# Editing a minibinder against a SAM-dependent methyltransferase

The target is a SAM-dependent methyltransferase from Pseudomonadota.

Target sequence: MALLWSCCEKDILYQVRSAGSSIRLYTDGVLHSQFNPKQVLTGSIWDLLWLPLFFSPEPQVERILVLGTGAGAVIRQLHILFEPKQIVAIDNNPIHIKIAREYFGVEKEMASLHLADATEFLPRYRGTRFDLIIDDLFVSGGNIARRAVPCGEAWLKQLVRQLRTDGILCINFADREEFQLAPFFSLVGQDHRFANAFELSCPKIENIVLALVSTATDAASLRAHLQGTPVLSGMLARGALTYRVRPI

Starting binder sequence: MIILTQRKGKDEIVIDLDNKTVEVHPAPSDEDYEELKELAKQFGAPDEVLKKLEEKHRENKEKN

Modelled complex:
């Protein structure tokens, strides 16, 4: 595994390493992002941030908001799989943005990548609402993964305000404790904002991804649509990703 | 803080919405300029910032 670049900024050590075709970002020795252009599935929690698009049999997504892009691995995955018209990507760490552009290959055609505080961005954004919002906002550095912006009622309302009526909202939580505090139940159900909510997870990883889905669907549909997607089905059959999806 | 950027290679436009500053390095295309201008409008950029962006782009083109 070759070291491509490193820096220490505000007592956080950033290391960009390569392993074969894979590019990886480590912060204080913890894997923060990875991308392999030859294998779109990472096999980890990051895949779960877009997997809910496959609740539709032929997902068509044009406008995506990514909050907390890190090195932009998810941007690369979204570009490969869906070729959306626009990805707006927000991160408050200028080192992440540098790494995304210089090492992870995030180019202008893939996403507009901006240095911003998501809590200021959302109330000030006046453009077209998004088909998919991914909230992956985590604290940089340290030895315990935690969300940078707690998913409380006020924050959840801000996210929903920027989502199209038919949109999907995906939120990454560090563990079940963070997940259980999120007040999304009042938004789910017949005659409510979202038709369904799903919990997605990977074995042996504490993270939980909440997917709030605007259309009526079920976990079996997600699995069937993934099995029917040629670019993914072979990799999934070989165990490239093991995941659970459970209705809430 | 909201800092909007458009970058292609070495060409870069940077808009700091809170400090109301604009930097252009070196000479981005007219297309890149228009895209970032539209994005800045989507973030509610005040007319002052949009005017600075236009002036900086014009100045940069006149130098080159």
């Amino acid at each position: 595994m070759a070291l491509l670049w490193s820096c220490c900024e505000k007592d956080i050590l950033y290391q960009v390493r390569s392993a074969g075709s894979s590019i990886r970002l480590y912060t204080d020795g913890v894997l923060h992002s990875q991308f392999n252009p030859k294998q779109v599935l990472t096999g980890s929690i990051w895949d779960l941030l877009w997997l809910p698009l496959f609740f539709s049999p032929e997902p068509q997504v044009e406008r995506i908001l990514v909050l907390g892009t890190g090195a932009g691995a998810v941007i690369r995955q979204l570009h490969i799989l869906f070729e959306p018209k626009q990805i707006v990507a927000i991160d408050n760490n200028p080192i992440h943005i540098k790494i995304a552009r210089e090492y992870f290959g995030v180019e202008k055609e893939m996403a507009s990548l901006h240095l911003a505080d998501a809590t200021e961005f959302l109330p000030r954004y006046r453009g077209t609402r998004f088909d998919l919002i991914i909230d992956d906002l985590f604290v940089s550095g340290g030895n315990i993964a935690r969300r940078a912006v707690p998913c409380g009622e006020a924050w959840l309302k801000q996210l929903v305000r920027q989502l199209r009526t038919d949109g999907i909202l995906c939120i990454n939580f560090a563990d079940r404790e963070e997940f259980q505090l999120a007040p999304f139940f009042s938004l789910v159900g017949q005659d409510h904002r979202f038709a369904n909510a799903f919990e997605l997870s990977c074995p042996k990883i504490e993270n939980i991804v909440l997917a709030l889905v605007s259309t009526a669907t079920d976990a079996a549909s997600l699995r069937a649509h993934l099995q029917g997607t040629p670019v993914l089905s072979g990799m999934l059959a070989r165990g490239a990703l093991t995941y659970r999806v459970r209705p809430i | 803080m909201i800092i909007l950027t458009q970058r292609k290679g070495k060409d870069e436009i940077v808009i700091d919405l809170d400090n109301k500053t604009v930097e252009v390095h070196p000479a981005p295309s007219d297309e890149d300029y228009e895209e970032l201008k539209e994005l800045a409008k989507q973030f509610g950029a005040p007319d002052e910032v949009l005017k600075k962006l236009e002036e900086k782009h014009r100045e940069n083109k006149e130098k080159n």

Every structure and every effect of an edit described here is inferred from computational prediction rather than measured.

1. Is the L36A, G44E variant a stronger binder than the starting design? Yes, it is predicted to be far stronger. The start has no reliable placement on the target, whereas this candidate settles with its loop residue Glu44 against the target's Arg126, forming a salt bridge. Ala36, in the binder's first helix, makes no consistent contact. The charge pair is a plausible cause, though the edits arrive together. Both are kept, and this becomes the reference, the best design so far and the basis for further edits.

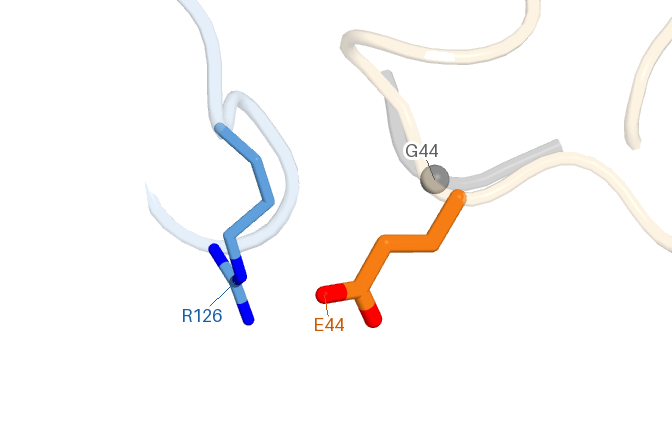
G44E beside target Arg126, with the old residue in gray, the new one in orange and target residues in blue. Each close-up shows one of several predicted models, with close polar atoms joined by dashes; only those that persist from model to model count as bonds in the text.

2. How would you characterise the binding outcome of L17M, D18E and L39V? Predicted binding is severely impaired, and the reference stands. In a binder loop, Leu17 grazes the target's Arg124, while Asp18 forms a salt bridge with that arginine close to the like-charged Glu120. The binder's helical Leu39 rests on target His114. Each edit preserves chemical character but alters reach or shape, and together they leave no dependable binding position.

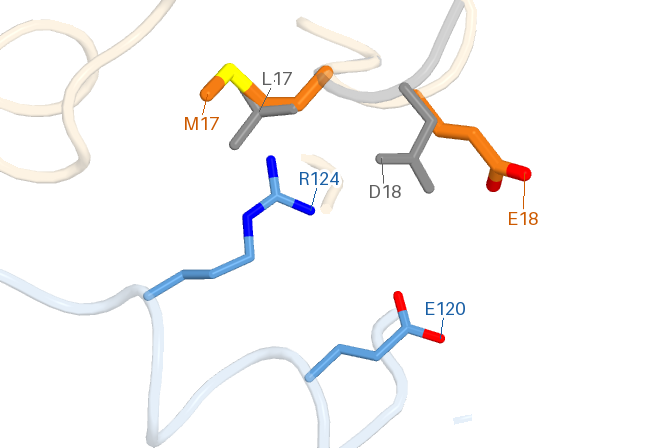
D18E and L17M overlaid on the reference, with target Glu120 and Arg124.

3. With M1Y and E12W, does the binder become less sticky toward the target? Yes, it is modelled as much less sticky, with no settled placement. The binder's Met1 lies against target Asn92, Leu115 and Ala116 and makes backbone hydrogen bonds to Asp117 and Glu120. A rigid ring may fit poorly where flexible methionine sits. Glu12, on the binder's second strand, has no lasting target contact, but tryptophan there could affect the fold. Neither edit is kept.

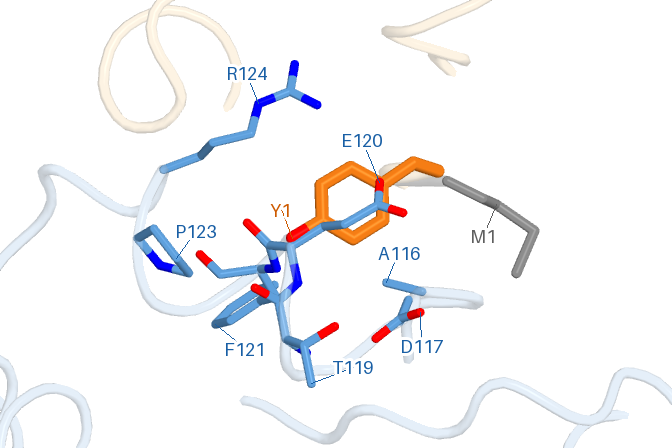
M1Y overlaid on the reference, near target Ala116, Asp117, Glu120 and Phe121.

4. If I2N and Q42F were made, would you call the result a stronger or weaker binder? Far weaker, by prediction, so both are dropped. Ile2, on the binder's first strand, nestles among target Ala116, Glu120, Phe121 and Arg124. Gln42, in the binder's helix, touches target Tyr125 and Gly127 and bonds backbone to backbone with Arg126. The candidate no longer docks convincingly. Polar asparagine may suit the alanine and phenylalanine poorly, but its effect cannot be separated from that of Q42F.

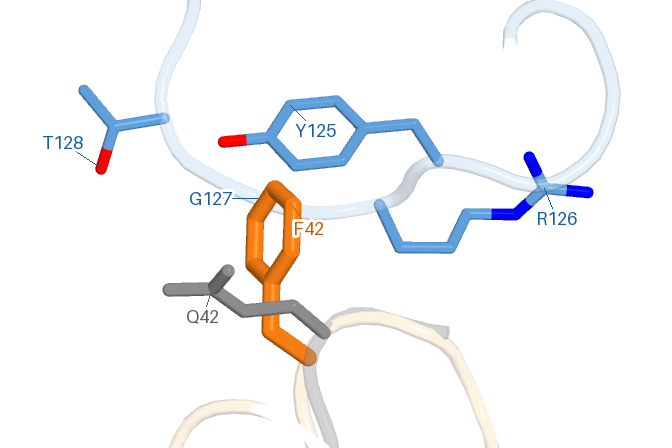
Q42F overlaid on the reference, with target Tyr125, Arg126, Gly127 and Thr128.

5. Is the I2L, E12R variant a stronger binder than the reference? No, it is predicted to be far weaker, and its placement becomes uncertain. Leucine is hydrophobic like the binder's Ile2 but branches differently, which could spoil the fit against target Ala116 and Phe121. E12R reverses a charge at a position without regular target contact, and an indirect effect remains possible. The reference is unchanged.

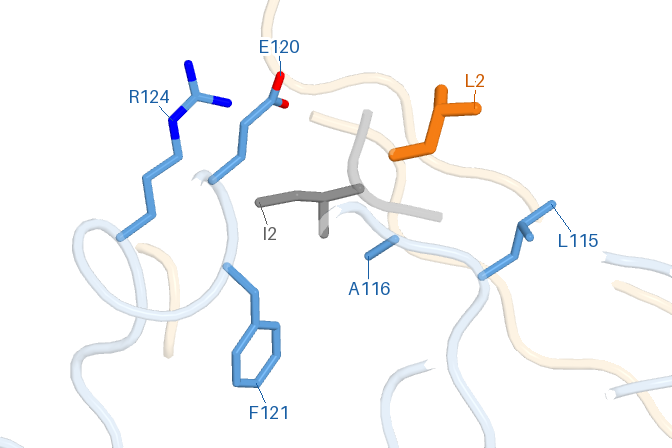
I2L among target Leu115, Ala116, Glu120, Phe121 and Arg124.

6. What is the binding outcome of F43T? Computed binding is greatly impaired, and the edit is discarded. The binder's helical Phe43 sits against target Phe121, Arg124 and Tyr125, and with threonine no clear binding arrangement remains. This lone edit shows that the position matters. A short, polar side chain probably cannot cover the surface offered by the target's aromatic rings and the arginine's aliphatic stem.

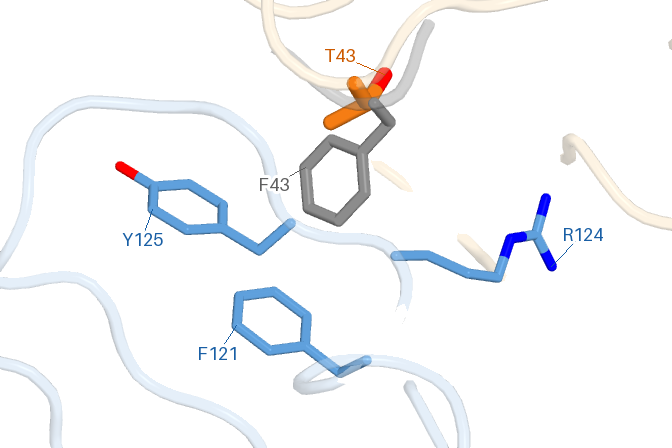
F43T overlaid on the reference, with target Phe121, Arg124 and Tyr125.

7. Do I3V, K8Q and L17Y make the binder less sticky? Yes, much less sticky in the prediction, which cannot place it reliably. The binder's Ile3 pairs its backbone with Leu115 on a target strand and also leans against it. Lys8 has no persistent target contact in this reference, and Leu17 only brushes target Arg124. Valine might lose packing, or tyrosine might crowd the binder's loop, but the cause is unresolved. None is carried forward.

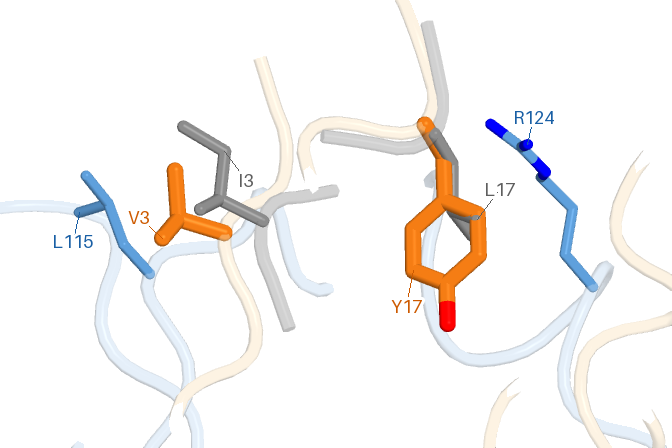
I3V and L17Y overlaid on the reference, with target Leu115 and Arg124.

8. Would I2A with I3V give a stronger or weaker binder? A far weaker one is expected, so the reference stays. Both edits trim the binder's first strand, where Ile2 meets the target patch around Ala116 and Phe121, and Ile3 meets Leu115. The candidate finds no well-defined position. Its backbone could in principle still form hydrogen bonds, which suggests that strand pairing here also needs support from side chains.

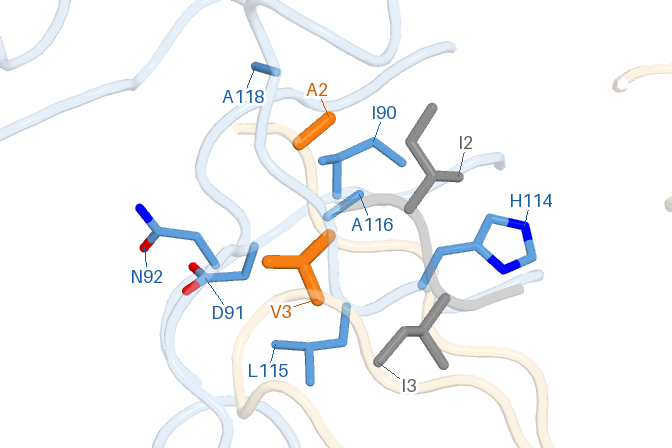
I2A and I3V overlaid on the reference, near target Asn92, His114, Leu115 and Ala116.

9. Is the Q42Y variant a stronger binder than the reference? No, it is computed to be far weaker and is set aside. The binder's Gln42 lies along the target loop from Tyr125 to Gly127, with a backbone hydrogen bond to Arg126. With tyrosine, the whole placement becomes unreliable. A bulky ring may be hard to accommodate among the neighbouring side chains of this reference.

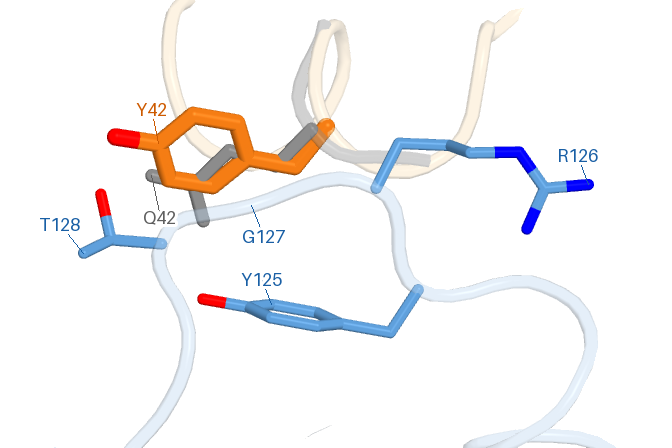
Q42Y beside target Tyr125, Arg126, Gly127 and Thr128.

10. How would you characterise binding after P26G, Q42Y and F43M? Predicted binding is greatly improved, and this candidate becomes the reference. The binder's Tyr42 keeps glutamine's contacts and backbone hydrogen bond and adds packing against target Arg126. Met43 covers target Phe121, Arg124 and Tyr125, as phenylalanine does. Binder loop position 26 makes no stable contact before or after.

Since Q42Y alone is harmful, its companions must change the context. Flexible methionine may make room for the adjacent ring, or glycine may let the binder adjust, but neither edit is tested alone.

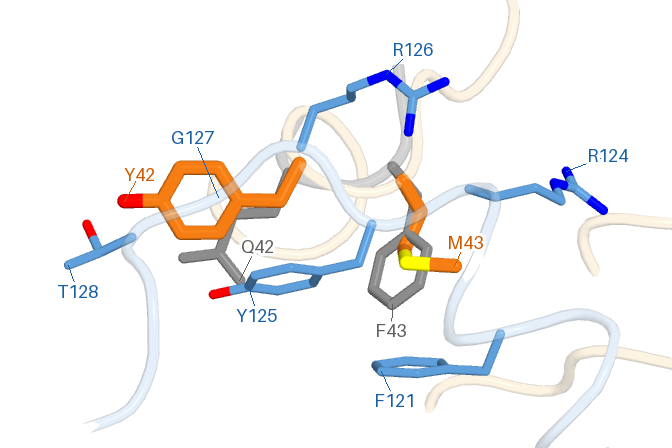
Q42Y and F43M with target Phe121 and Arg124 through Thr128.

11. With A36L, does the binder become less sticky? No, it is predicted to become stickier, and the candidate is the new reference. Where alanine has no regular contact, the restored leucine in the binder's helix just reaches target His114. Binder Leu39 gains contact with target Tyr125, while Met1 loses target Asn92 and Ile2 loses target Arg124. The larger side chain may seat the helix better. This reversal also suggests that G44E accounts for the first candidate's gain.

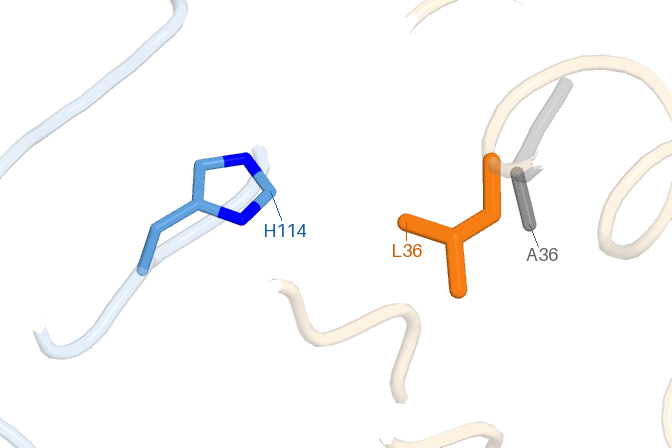
A36L beside target His114.

12. If E31Q were made, would you call the result stronger or weaker? Neither: predicted binding is comparable, and the reference keeps Glu31. This helical binder residue forms a salt bridge with target Lys108, which glutamine only skims. The bridge seems dispensable, perhaps because other acidic residues in the binder's helix lie near the same lysine.

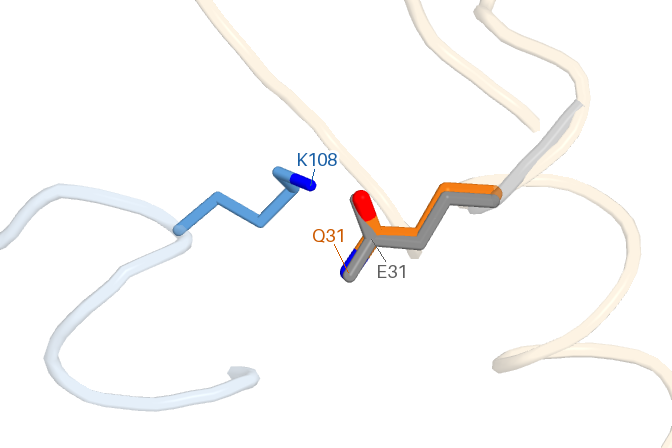
E31Q beside target Lys108.

13. Is the T5D variant a stronger binder than the reference? No, it is modelled as about equivalent and is not adopted. On the binder's first strand, aspartate retains threonine's backbone hydrogen bond to target His114 and adds a salt bridge with target Arg101. Meanwhile, binder Asp32 loses its packing against target Lys108. The changes may offset each other, or the new charge pair may simply be worth little.

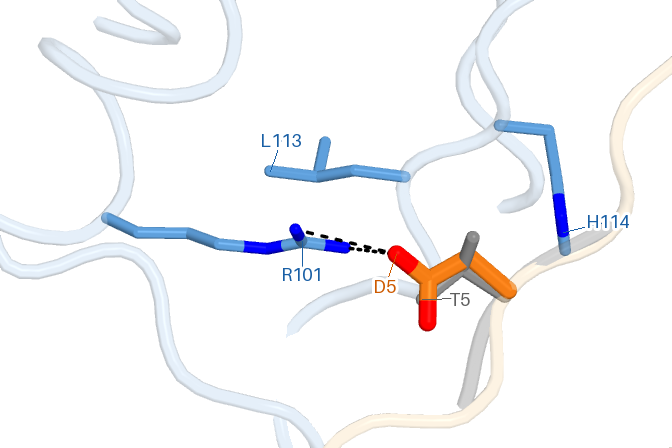
T5D with target Arg101, Leu113 and His114.

14. What is the binding outcome of I3S with K8R? Binding is predicted to be severely impaired, with no trustworthy docking, and both edits are dropped. The binder's Ile3 pairs with and rests on target Leu115. In the current reference, binder Lys8 touches target Lys108 and forms a salt bridge with Glu109. Arginine preserves the charge, whereas serine gives up hydrophobic bulk and favors strands less, making I3S the likelier, though unproven, cause.

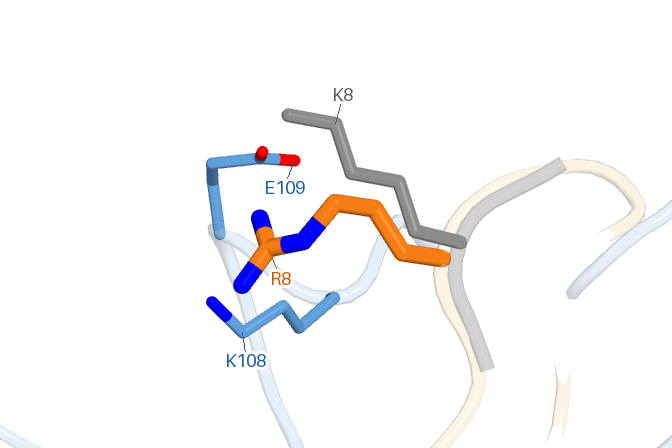
K8R overlaid on the reference, with target Lys108 and Glu109.

15. Does E31Y make the binder less sticky toward the target? Yes, it is computed to be less sticky, so Glu31 stays. The binder's salt bridge with target Lys108 gives way to a glancing contact. Glutamine loses the same bridge without evident cost, so charge alone is an unlikely explanation. Tyrosine's bulk may suit this helix position poorly, although the contacts do not show why.

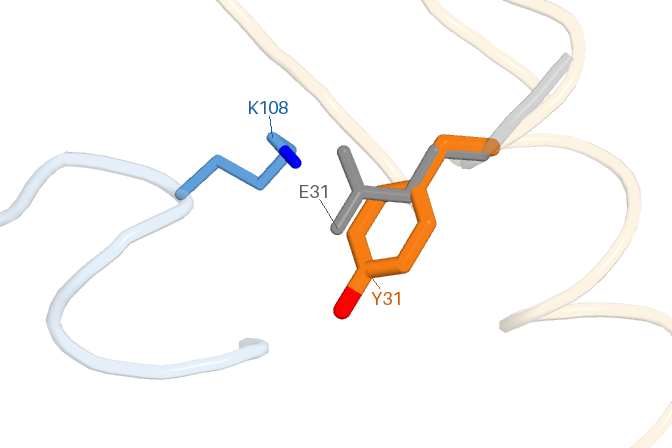
E31Y beside target Lys108.

16. Would M1E give a stronger or weaker binder? Weaker, according to the prediction, and the reference stands. Glutamate at the binder's tip keeps the backbone hydrogen bonds to target Asp117 and Glu120 but loses methionine's packing against Leu115 and Ala116. Target Arg124 gains contact with binder Ile2 and a salt bridge with Asp18, while losing its hydrogen bond with Met43. Lost hydrophobic contact, along with a negative charge near acidic target residues, probably outweighs the gains.

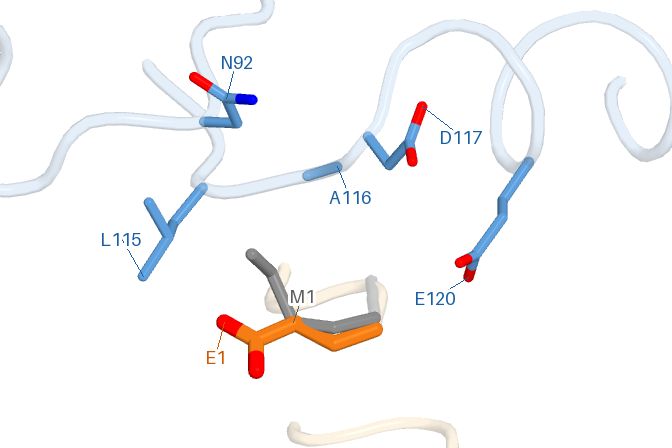
M1E with target Asn92, Leu115, Ala116, Asp117 and Glu120.

17. Is the L4Y, Y42F, M43R variant a stronger binder than the reference? No, it is expected to be far weaker and has no secure placement. The binder's Leu4, which rests on target His114, becomes bulkier. Tyr42, against the target's Arg126 loop, loses its hydroxyl, and Met43 gives way to a positive charge beside target Phe121, Arg124 and Tyr125. Repulsion from Arg124 is plausible, but any of the edits could contribute. None is kept.

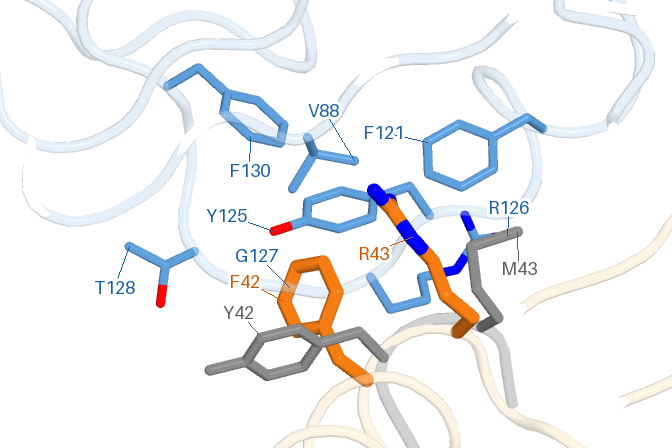
Y42F and M43R overlaid on the reference, near target Phe121, Tyr125, Arg126 and Gly127.

18. How would you characterise binding with I2H and L4G? Modelled binding is greatly impaired, with no definite position on the target, and the reference is retained. The binder's Ile2 contacts target Ala116, Glu120 and Phe121, and Leu4 contacts His114. Histidine introduces a polar ring, while glycine removes a side chain and loosens the backbone. Together they probably undermine the strand's shape and packing.

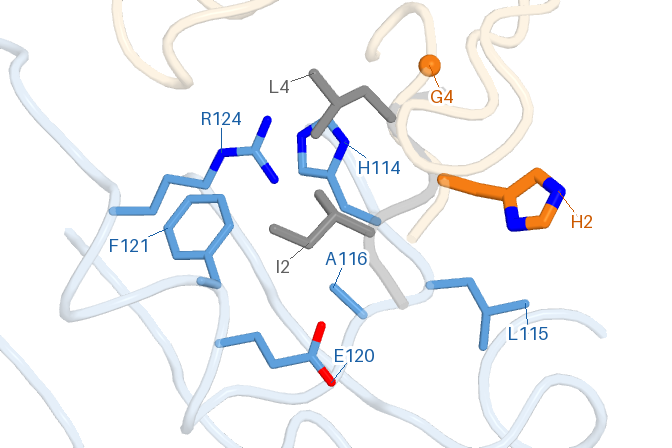
I2H and L4G overlaid on the reference, near target His114, Ala116, Glu120 and Phe121.

The best design overall is candidate 11, which carries P26G, Q42Y, F43M and G44E. It has a confidently modelled interface and is predicted to bind far better than the start.

Final binder sequence: MIILTQRKGKDEIVIDLDNKTVEVHGAPSDEDYEELKELAKYMEAPDEVLKKLEEKHRENKEKN

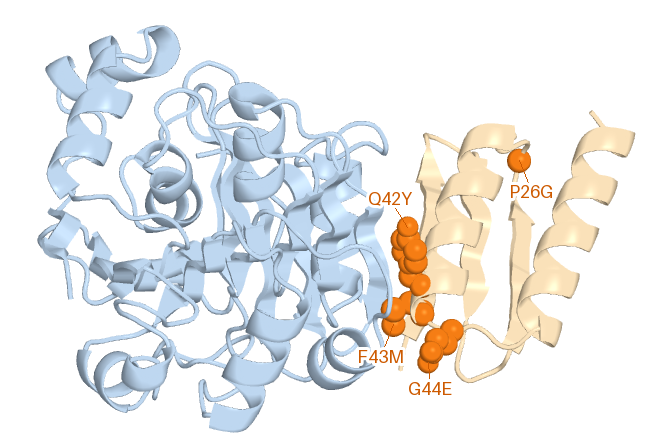
The whole final complex, with the target in pale blue, the binder in pale orange and side chains that differ from the start as orange spheres.

The predictions favor a binder whose first strand pairs with the target strand from His114 to Ala116, supported by hydrophobic side chains: Met1, Ile2, Ile3 and Leu4. Every candidate that alters these positions fares worse, though only Met1 is changed alone. They also favor a helix that brings Leu36 and Leu39 toward target His114 and a large nonpolar residue at position 43 against target Phe121, Arg124 and Tyr125. Binder Tyr42, accompanied by Met43 and Gly26, suits the adjoining target loop, where acidic Glu44 pairs with target Arg126.

Individual salt bridges to target Arg101 and Lys108 appear to matter less. The predictions argue against shrinking the binder's first four side chains or making them polar, placing a small polar or charged residue at position 43, putting tyrosine at position 31, or adding a ring at position 42 while Phe43 and Pro26 remain.